# Fitting a nanobody to the methyltransferase RsmD

The target is RsmD, a 16S rRNA guanine methyltransferase from an unclassified member of Candidatus Melainabacteria. The site is a lysine-rich surface where helices lie beside a β-strand, and the binder is a 126-residue nanobody.

Target sequence: MYIIGGKLKGRKLANCKIGSIRPAMALVRKSIFDTLKDFVVNASILDLCAGSGALGIEALSRGAGDLTLVDSNKDAIKLIYKNLELCKLKAKVVFGKLPKVLNKIDVKNKSFNLIFLDPPYGRSDFIENVLKVLILNKLIAKDGLISIESEEKCNFLLPGELQLYKEKKYGNTRVTFLKQVII

Starting nanobody: QVQLVESGGGLVQAGDSLRLSCAASGRTDGILAMGWFRQALGKEREFVAVIILVIDKTYYTDSVKGRFTISRDNAKNTVYLQMNSLKPEDTAVYYCARFDPINYGGIINPEDVAYWGQGTQVTVSS

Modelled complex:
């Protein structure tokens, strides 16, 4: 798995031994950041279900201001630390289960310009609960975007505070970009 | 709030060993790391060692590698710093530190620390 763009372009990341790097995954990551463009520059990034940290690290490579990575799997946490070390990057790493762990992130009134959610077994009720807690804890910056990766057939409801910004499809994968409703 | 209580400091001679202990009270969900900084007279606090508790990964500053070992007990609420082959340059106040969450990818700085202990004096005479 390789960083696609920015100052770390071409840097190899460690990955899980399960499965190989697929062209569709690299295409999805490229398309996400082609959609985000300069929005990532100086942004505060929250990477939920971070896995290897590839999305969050890509954002830092492209000029993000800071990164917080969240995962409940110890093997993912090991992989995140390895990849941060390989890239000589600083990021906050949080071990805990969504959505409960989000209550710890808001201690200092922190909000995020860009939030990635790519759950490994993304059910509509899980996604809806995470979105609800993000709103309740005021973790979404005023101009914030949420990027949600799900199966195309996963139909989750939007809270009234959020609206669709963009949607992209890649085979059975859908990426949904949400923003706050302007009041 | 989290409280950190250090013990084990003292006056020793060069070549001696000491073991520092840090007992933590309170806990937070997420990644928990604990470590040690030291501050010699007239100098800035500097990083010594850290353990990332969830994965038992350790990091050391170069000047203590091979001499100091950070570890923890099975209860996860106490960390230790075993200091072997002590040198006069190791003389400092040693502070326990707790990170929540931890920054990685460079020099671990005092501003990355969430909670400090009160410190324990280690004095190494020649």
């Amino acid at each position: 798995m390789y960083i696609i763009g920015g100052k770390l372009k071409g840097r190899k990341l460690a990955n899980c031994k399960i499965g190989s790097i697929r062209p569709a995954m690299a295409l999805v990551r490229k398309s996400i950041f082609d959609t985000l463009k300069d929005f990532v520059v100086n942004a505060s990034i929250l990477d939920l279900c971070a896995g290897s940290g590839a999305l969050g690290i890509e954002a830092l490579s492209r000029g993000a201001g800071d990164l917080t990575l969240v995962d409940s799997n110890k093997d993912a946490i090991k992989l995140i630390y390895k990849n941060l070390e390989l890239c000589k990057l600083k990021a906050k790493v949080v071990f805990g289960k969504l959505p409960k762990v989000l209550n710890k992130i808001d201690v200092k009134n922190k909000s995020f310009n860009l939030i990635f959610l790519d759950p490994p077994y993304g059910r509509s009720d899980f996604i809806e609960n995470v979105l609800k807690v993000l709103i309740l804890n005021k973790l979404i910056a005023k101009d914030g975007l949420i990027s949600i990766e799900s199966e195309e057939k996963c139909n989750f409801l939007l809270p009234g505070e959020l609206q669709l910004y963009k949607e992209k499809k890649y085979g059975n994968t859908r990426v949904t970009f949400l923003k706050q409703v302007i009041i | 709030q989290v409280q950190l209580v250090e013990s084990g400091g003292g006056l020793v001679q060069a070549g001696d060993s000491l073991r520092l202990s840090c007992a933590a009270s309170g806990r937070t969900d997420g990644i928990l790391a604990m470590g040690w900084f030291r501050q010699a007279l007239g100098k800035e606090r500097e990083f010594v060692a850290v353990i990332i508790l969830v994965i038992d990964k350790t990091y050391y500053t170069d000047s203590v590698k091979g001499r100091f070992t950070i570890s923890r007990d099975n209860a996860k609420n106490t960390v230790y710093l075993q200091m072997n082959s002590l040198k006069p340059e190791d003389t400092a106040v040693y502070y326990c530190a707790r990170f929540d969450p931890i920054n990685y990818g460079g020099i671990i700085n005092p501003e990355d620390v969430a909670y400090w202990g009160q410190g324990t004096q280690v004095t190494v005479s020649s």

Numbering is sequential along each chain and follows no antibody scheme. At the start, the binder's CDR2 loop rests against target K74, I77, K78, Y81, E85 and F95, while CDR3 reaches target Y81, E85, K90 and K92. All structures and binding effects here are computed, not measured.

## Round 1: V54I, P101Q and N103D

Binder V54 in CDR2 touches target K74 and F95. In CDR3, P101 rests on target K92, and N103 grazes target A91 and K92. In the model, this variant looks like a far better binder than the starting design, and all three mutations are kept.

The pose shifts. I54 adds target I77 and K78, Q101 meets target V94 and hydrogen-bonds to the backbone of target K104, and D103 forms a salt bridge with target K92. Binder L32 gains target Y81, while binder D100 bonds to the target's F95 backbone and K104 side chain. Fuller packing and charge pairing probably help, but no single mutation can be credited.

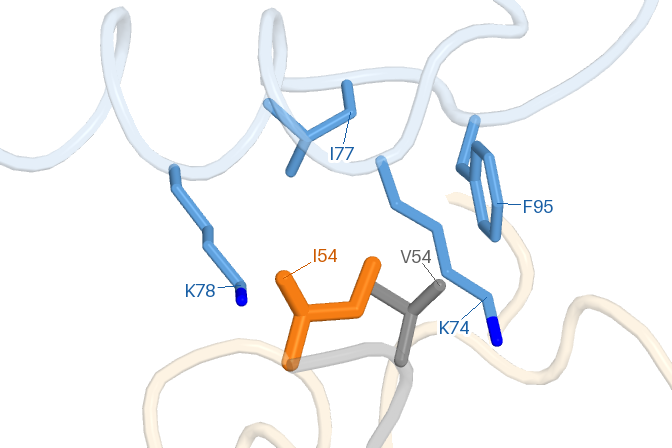
V54I beside target K74, I77, K78 and F95, with the old side chain gray, the new one orange and target residues blue. These views use one predicted model apiece and draw its polar contacts as dashes; the text goes by what most predictions agree on, which may be fewer bonds.

## Round 2: K57R

Binder K57 in CDR2 has no lasting contact with the target. Per the model, K57R probably does not alter affinity, and it is not kept. R57 forms a salt bridge with target E85, perhaps too exposed to water to add much.

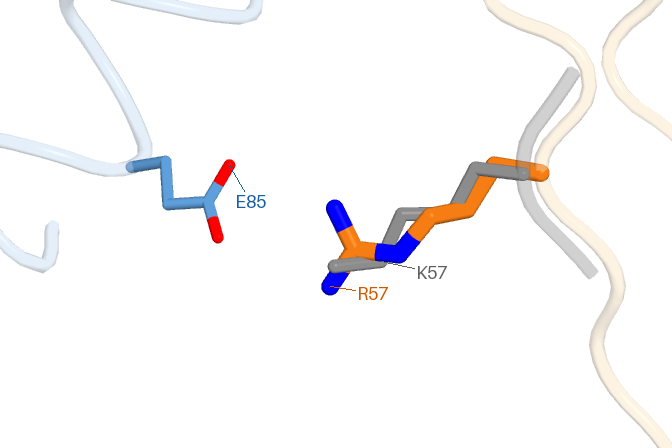
K57R beside target E85.

## Round 3: I102V and G105R

In CDR3, binder I102 shares a backbone hydrogen bond with target V93, and G105 skims target K90. The pair may render the binder far less potent, by prediction, than the best design so far, and is dropped.

The backbone bond survives, but R105 lies against target K88. Charge repulsion, lost glycine flexibility or the smaller valine could each be responsible.

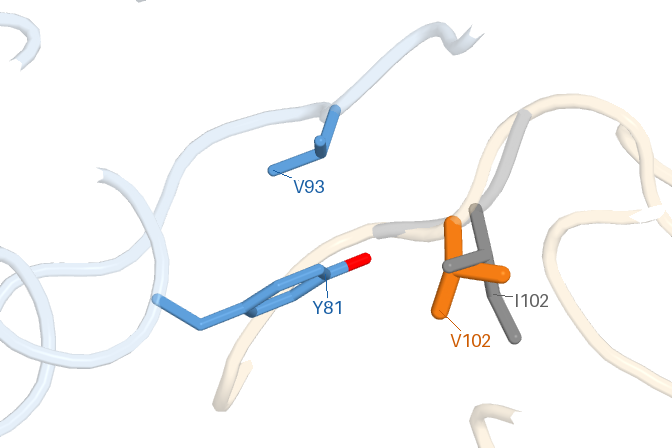
I102V beside target Y81 and V93.

## Round 4: I54F and G105A

Binder I54 nestles among target K74, I77, K78 and F95, while G105 lies just within reach of target K90. These mutations are expected to weaken the complex greatly, and neither is kept.

The model finds no reliable placement for the variant. The ring may be too bulky, or alanine may restrict the loop.

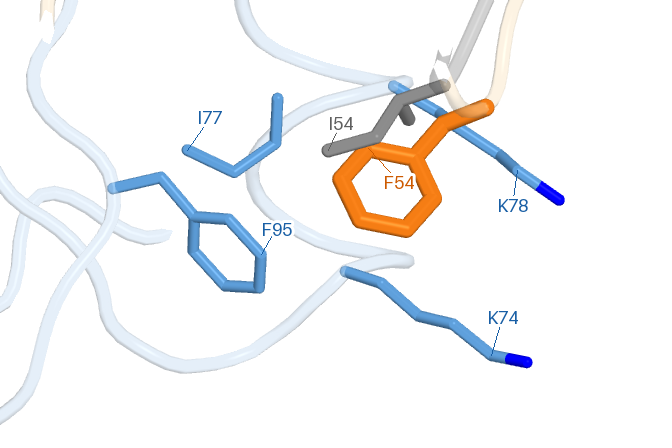
I54F among target K74, I77, K78 and F95.

## Round 5: I54Y, D100Y and Q101Y

Binder I54 occupies that same niche, D100 bonds to target F95 and K104, and Q101 contacts target V94 and K104. For the three tyrosines, the model expects binding to fall sharply, and they are discarded.

The pose is again uncertain. Crowding and removal of the acid at binder position 100 are plausible causes.

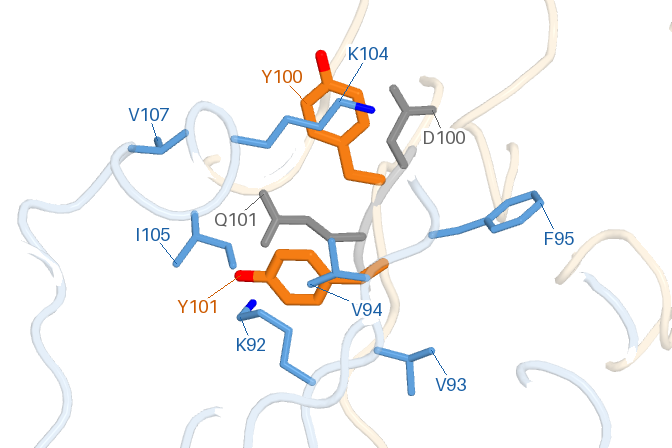
Q101Y and D100Y, laid onto the earlier pose, near target K92, V94, F95 and K104.

## Round 6: L32I and I102L

Binder L32 in CDR1 leans on target Y81 and F95, and I102 pairs with the backbone of target V93. For this variant, the interface is predicted to bind worse, so the round 1 design stands.

L102 retains the backbone bond, while I32 trades target Y81 for V93. That trade may be the cost, although this round cannot separate the mutations.

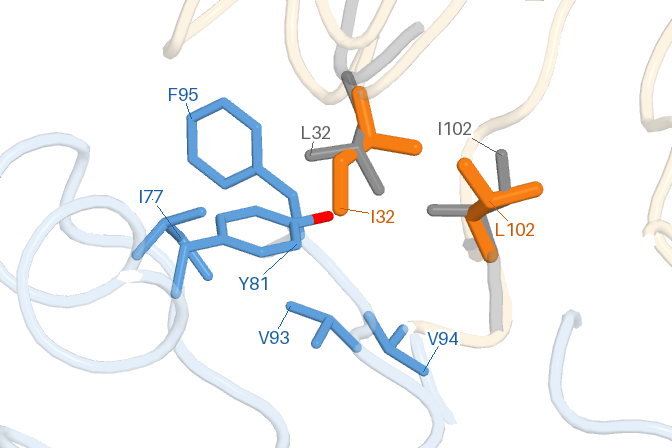
L32I and I102L near target Y81, V93 and F95.

## Round 7: I31L and D100E

Binder I31 in CDR1 brushes target F95, and D100 bonds to the target's F95 backbone and K104 side chain. In the model, the variant looks like a better binder than the best design so far, and replaces it.

L31 still only brushes the target, and E100 keeps both bonds. The longer acid may reach the lysine more comfortably, but the contacts do not explain the gain.

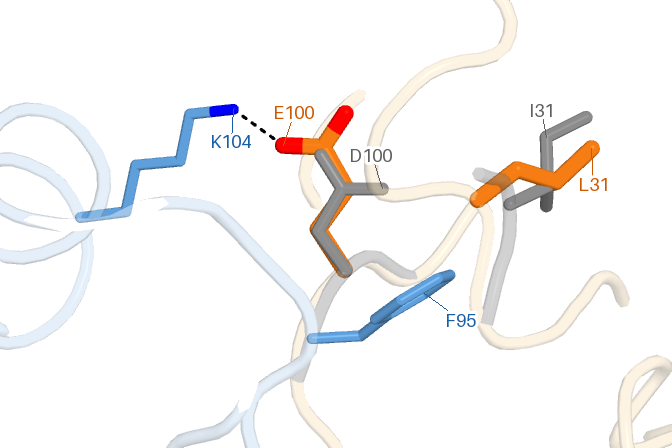
D100E and I31L beside target F95 and K104.

## Round 8: G30M, E100D and I102P

Binder G30 in CDR1 grazes target F95, E100 holds target F95 and K104, and I102 pairs with target V93. Per the model, the combination probably lowers affinity greatly, and it is dropped.

No dependable pose emerges. Proline is a natural suspect, since it lacks the backbone NH used in strand pairing, but its effect is not isolated.

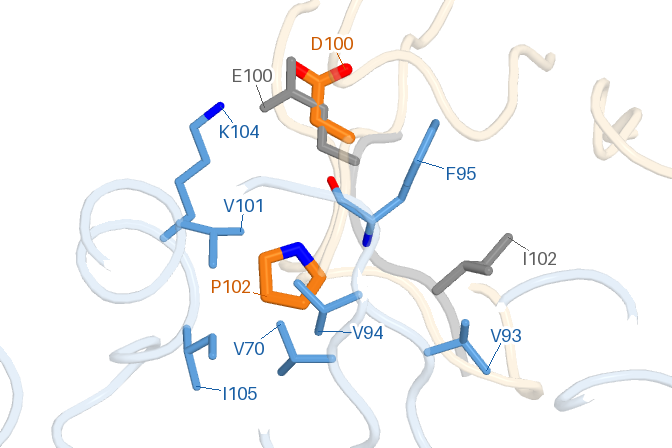
I102P and E100D, laid onto the earlier pose, near target V93, F95 and K104.

## Round 9: I102L

Binder I102, backbone-bonded to target V93, now changes alone. I102L may render the binder more potent, by prediction, than the best design so far, and is carried forward.

The contact is unchanged, so the reason is unclear; moving the side-chain branch away from the backbone may ease the fit. The result points to L32I as the liability in round 6, though the background differs.

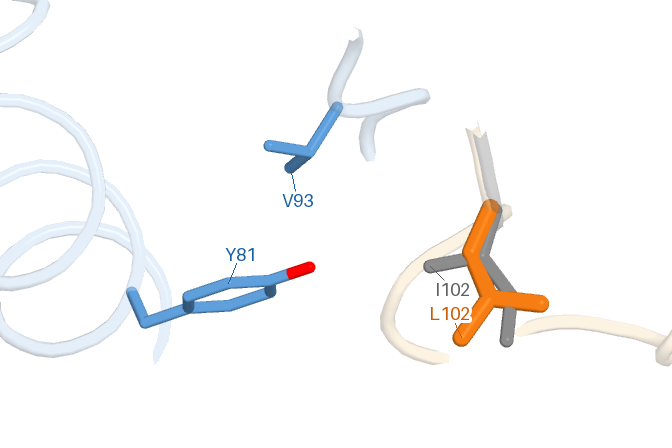
I102L beside target Y81 and V93.

## Round 10: L32M

Binder L32 sits against target Y81 and F95. L32M is expected to weaken the complex greatly, so leucine stays.

M32 touches target V93, V94 and F95 but leaves Y81, as I32 did. Leucine's shape seems suited to spanning the two aromatic rings.

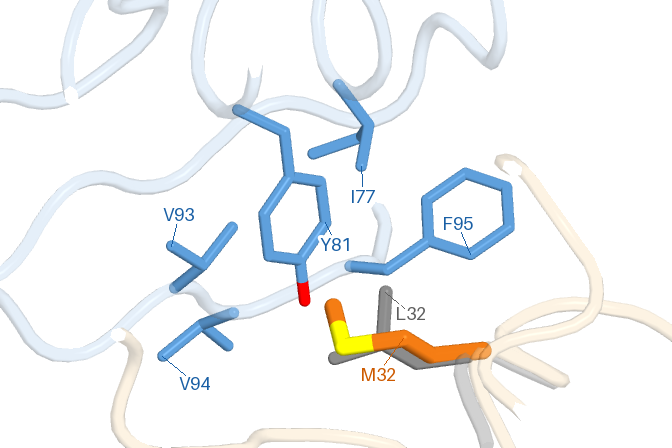
L32M near target Y81, V93, V94 and F95.

## Round 11: Q101E and D103N

Binder Q101 contacts target V94 and the K104 backbone, and D103 pairs with target K92. For these mutations, the model expects binding to hold, and the round 9 design stays.

The Q101 hydrogen bond and D103 salt bridge disappear. Binder G105 gains a backbone hydrogen bond to target K90, and target K108 switches from binder E111 to D112. These polar contacts appear able to compensate for one another.

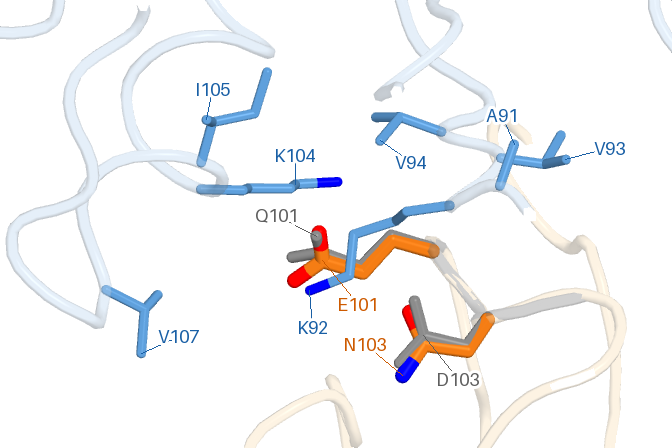
Q101E and D103N near target A91, K92, V94 and K104.

## Round 12: K57N and L102Y

Binder K57 now grazes target E85, and L102 bonds to the backbone of target V93. For this variant, the interface is predicted to bind far worse, and it is set aside.

N57 makes no stable contact, Y102 keeps the backbone bond, and binder E111 loses its salt bridge to target K108. Tyrosine's bulk may disturb CDR3, though K57N could contribute.

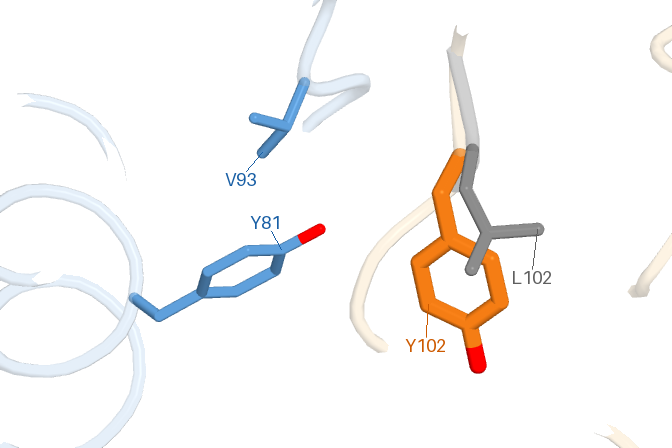
L102Y beside target Y81 and V93.

## Round 13: L31V, L32N and E111Q

Binder L31 brushes target F95, L32 spans target Y81 and F95, and E111 in CDR3 pairs with target K108. In the model, the variant looks like a worse binder than the best design so far, and is not kept.

V31 remains peripheral. N32 touches both rings and hydrogen-bonds to target Y81 and the V93 backbone, while Q111 gives up the salt bridge and meets target V107. The new bonds may not repay the lost charge and the cost of taking an amide out of water.

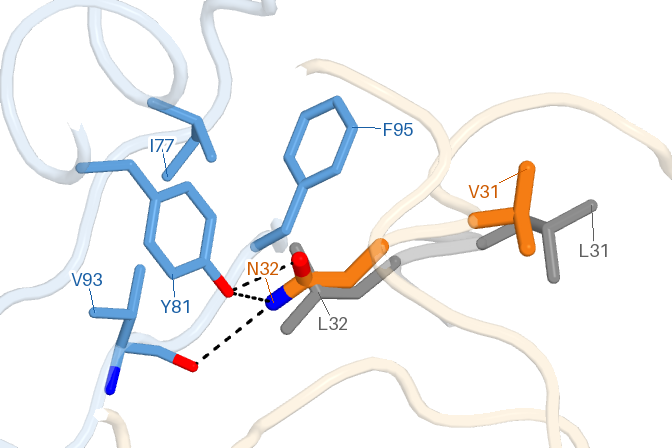
L32N and L31V near target I77, Y81, V93 and F95.

## Round 14: G30R and D112W

Binder G30 skims target F95, and D112 in CDR3 forms a salt bridge with target K92. Per the model, the pair probably lowers affinity sharply, and it is discarded.

R30 touches target G96, and W112 lies on target K92 and V107. Target K92 loses its bridges to both binder D112 and D103. That loss, with added positive charge facing a basic surface, is a likely cause.

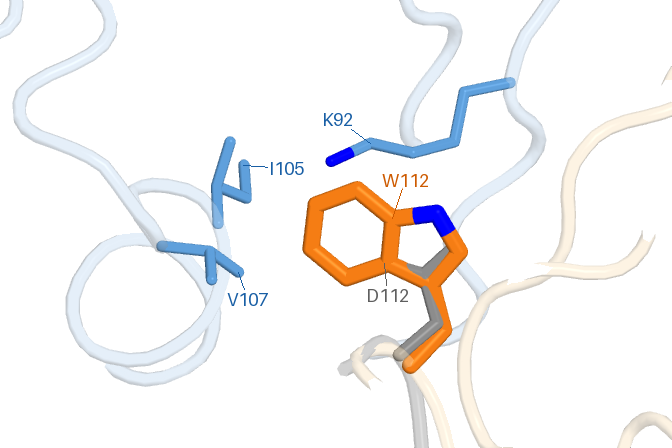
D112W beside target K92, I105 and V107.

## Round 15: D103Q and G105R

Binder D103 pairs with target K92, and G105 grazes target K90. By prediction, these mutations may leave the binder about as potent as the best design so far, which stays in place.

Q103 hydrogen-bonds to the backbone of target A91. R105 stretches along target K88, L89 and K90 and, unlike in round 3, forms a salt bridge with target E85, which may offset the nearby positive charge.

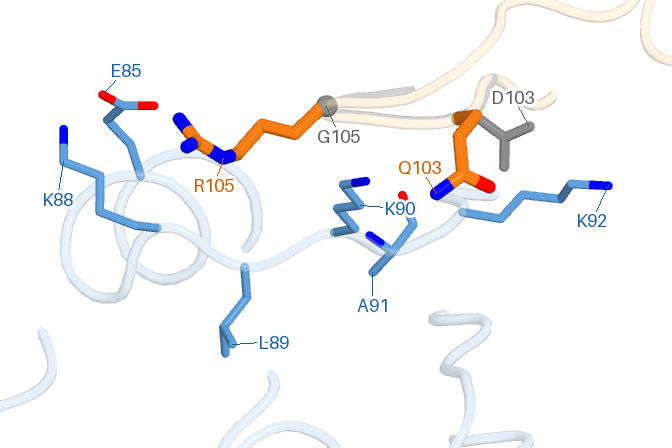
G105R and D103Q near target E85, K88, K90, A91 and K92.

## Round 16: L32F, L102I and Y104W

Binder L32 spans target Y81 and F95, and L102 pairs with target V93. Y104 in CDR3 covers target Y81, L84 and E85, hydrogen-bonding to E85 and the A91 backbone. The three mutations are expected to weaken the complex greatly, and are dropped.

F32 and I102 keep the same partners, but W104 loses target E85. That loss and the reversal of round 9 may both count.

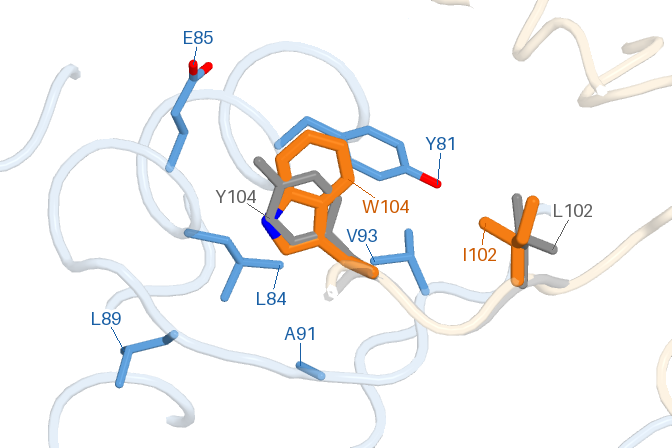
Y104W and L102I near target Y81, L84, E85, A91 and V93.

## Round 17: L102W

Binder L102 meets target V93 backbone to backbone. For L102W, the model expects binding to fall steeply, so leucine remains.

The backbone bond persists, and the contacts offer no explanation. The large indole may strain the loop.

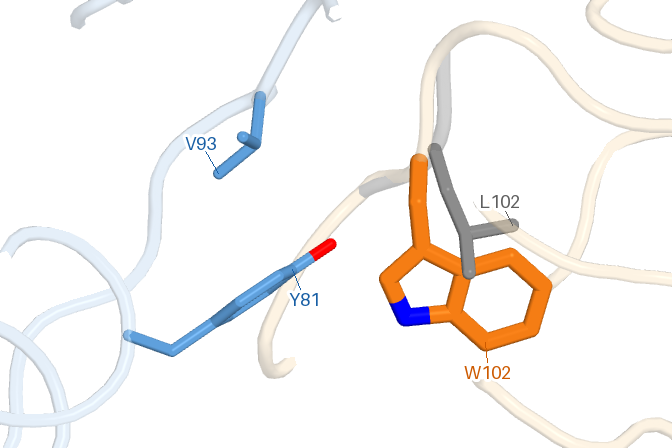
L102W beside target Y81 and V93.

## Round 18: E100L and Y104I

Binder E100 forms a salt bridge with target K104, and Y104 covers target Y81, L84 and E85. For this variant, the interface is predicted to bind far worse, and it is not kept.

Both positions retain their backbone bonds, but L100 merely touches target K104, and I104 trades target E85 for V93. Binder Q101 also loses its hydrogen bond. Nonpolar contact seems a poor substitute for these polar links.

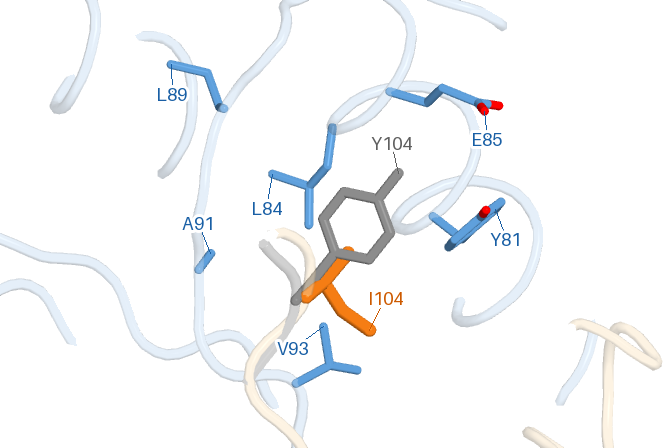
Y104I near target Y81, L84, E85, A91 and V93.

## The resulting design and the target's preferences

The best design overall comes from round 9. It carries I31L, V54I, D100E, P101Q, I102L and N103D, and is predicted to bind far better than the start, with a confidently modelled interface.

Final nanobody: QVQLVESGGGLVQAGDSLRLSCAASGRTDGLLAMGWFRQALGKEREFVAVIILIIDKTYYTDSVKGRFTISRDNAKNTVYLQMNSLKPEDTAVYYCARFEQLDYGGIINPEDVAYWGQGTQVTVSS

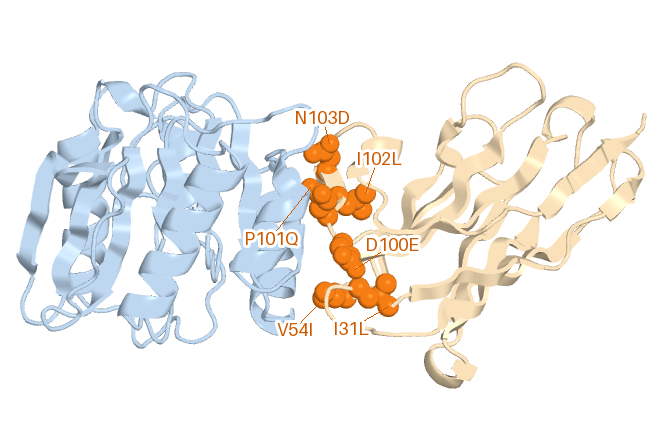
The final complex, with the target pale blue, the binder pale orange and side chains that differ from the start as orange spheres.

The predictions favor a CDR3 that runs along the target's strand, with binder positions 100, 102 and 104 bonded backbone to backbone with target F95, V93 and A91. The preferred side chains are an acid at 100 for target K104, leucine at 102, and tyrosine at 104 for target Y81, L84 and E85. Beside them, binder L32, I52, I54 and I55 supply aliphatic contact around target Y81 and F95. Single mutations support the leucines at 32 and 102, while the other preferences rest on contacts and combined changes.

The model also favors binder acids facing target K92 and K108, although D103 can be replaced when other contacts form. It disfavors methionine at binder position 32 and tryptophan at 102. Less certainly, it argues against aromatic rings at 54, proline or tyrosine at 102, and hydrophobic replacements for the acids at 100 and 112.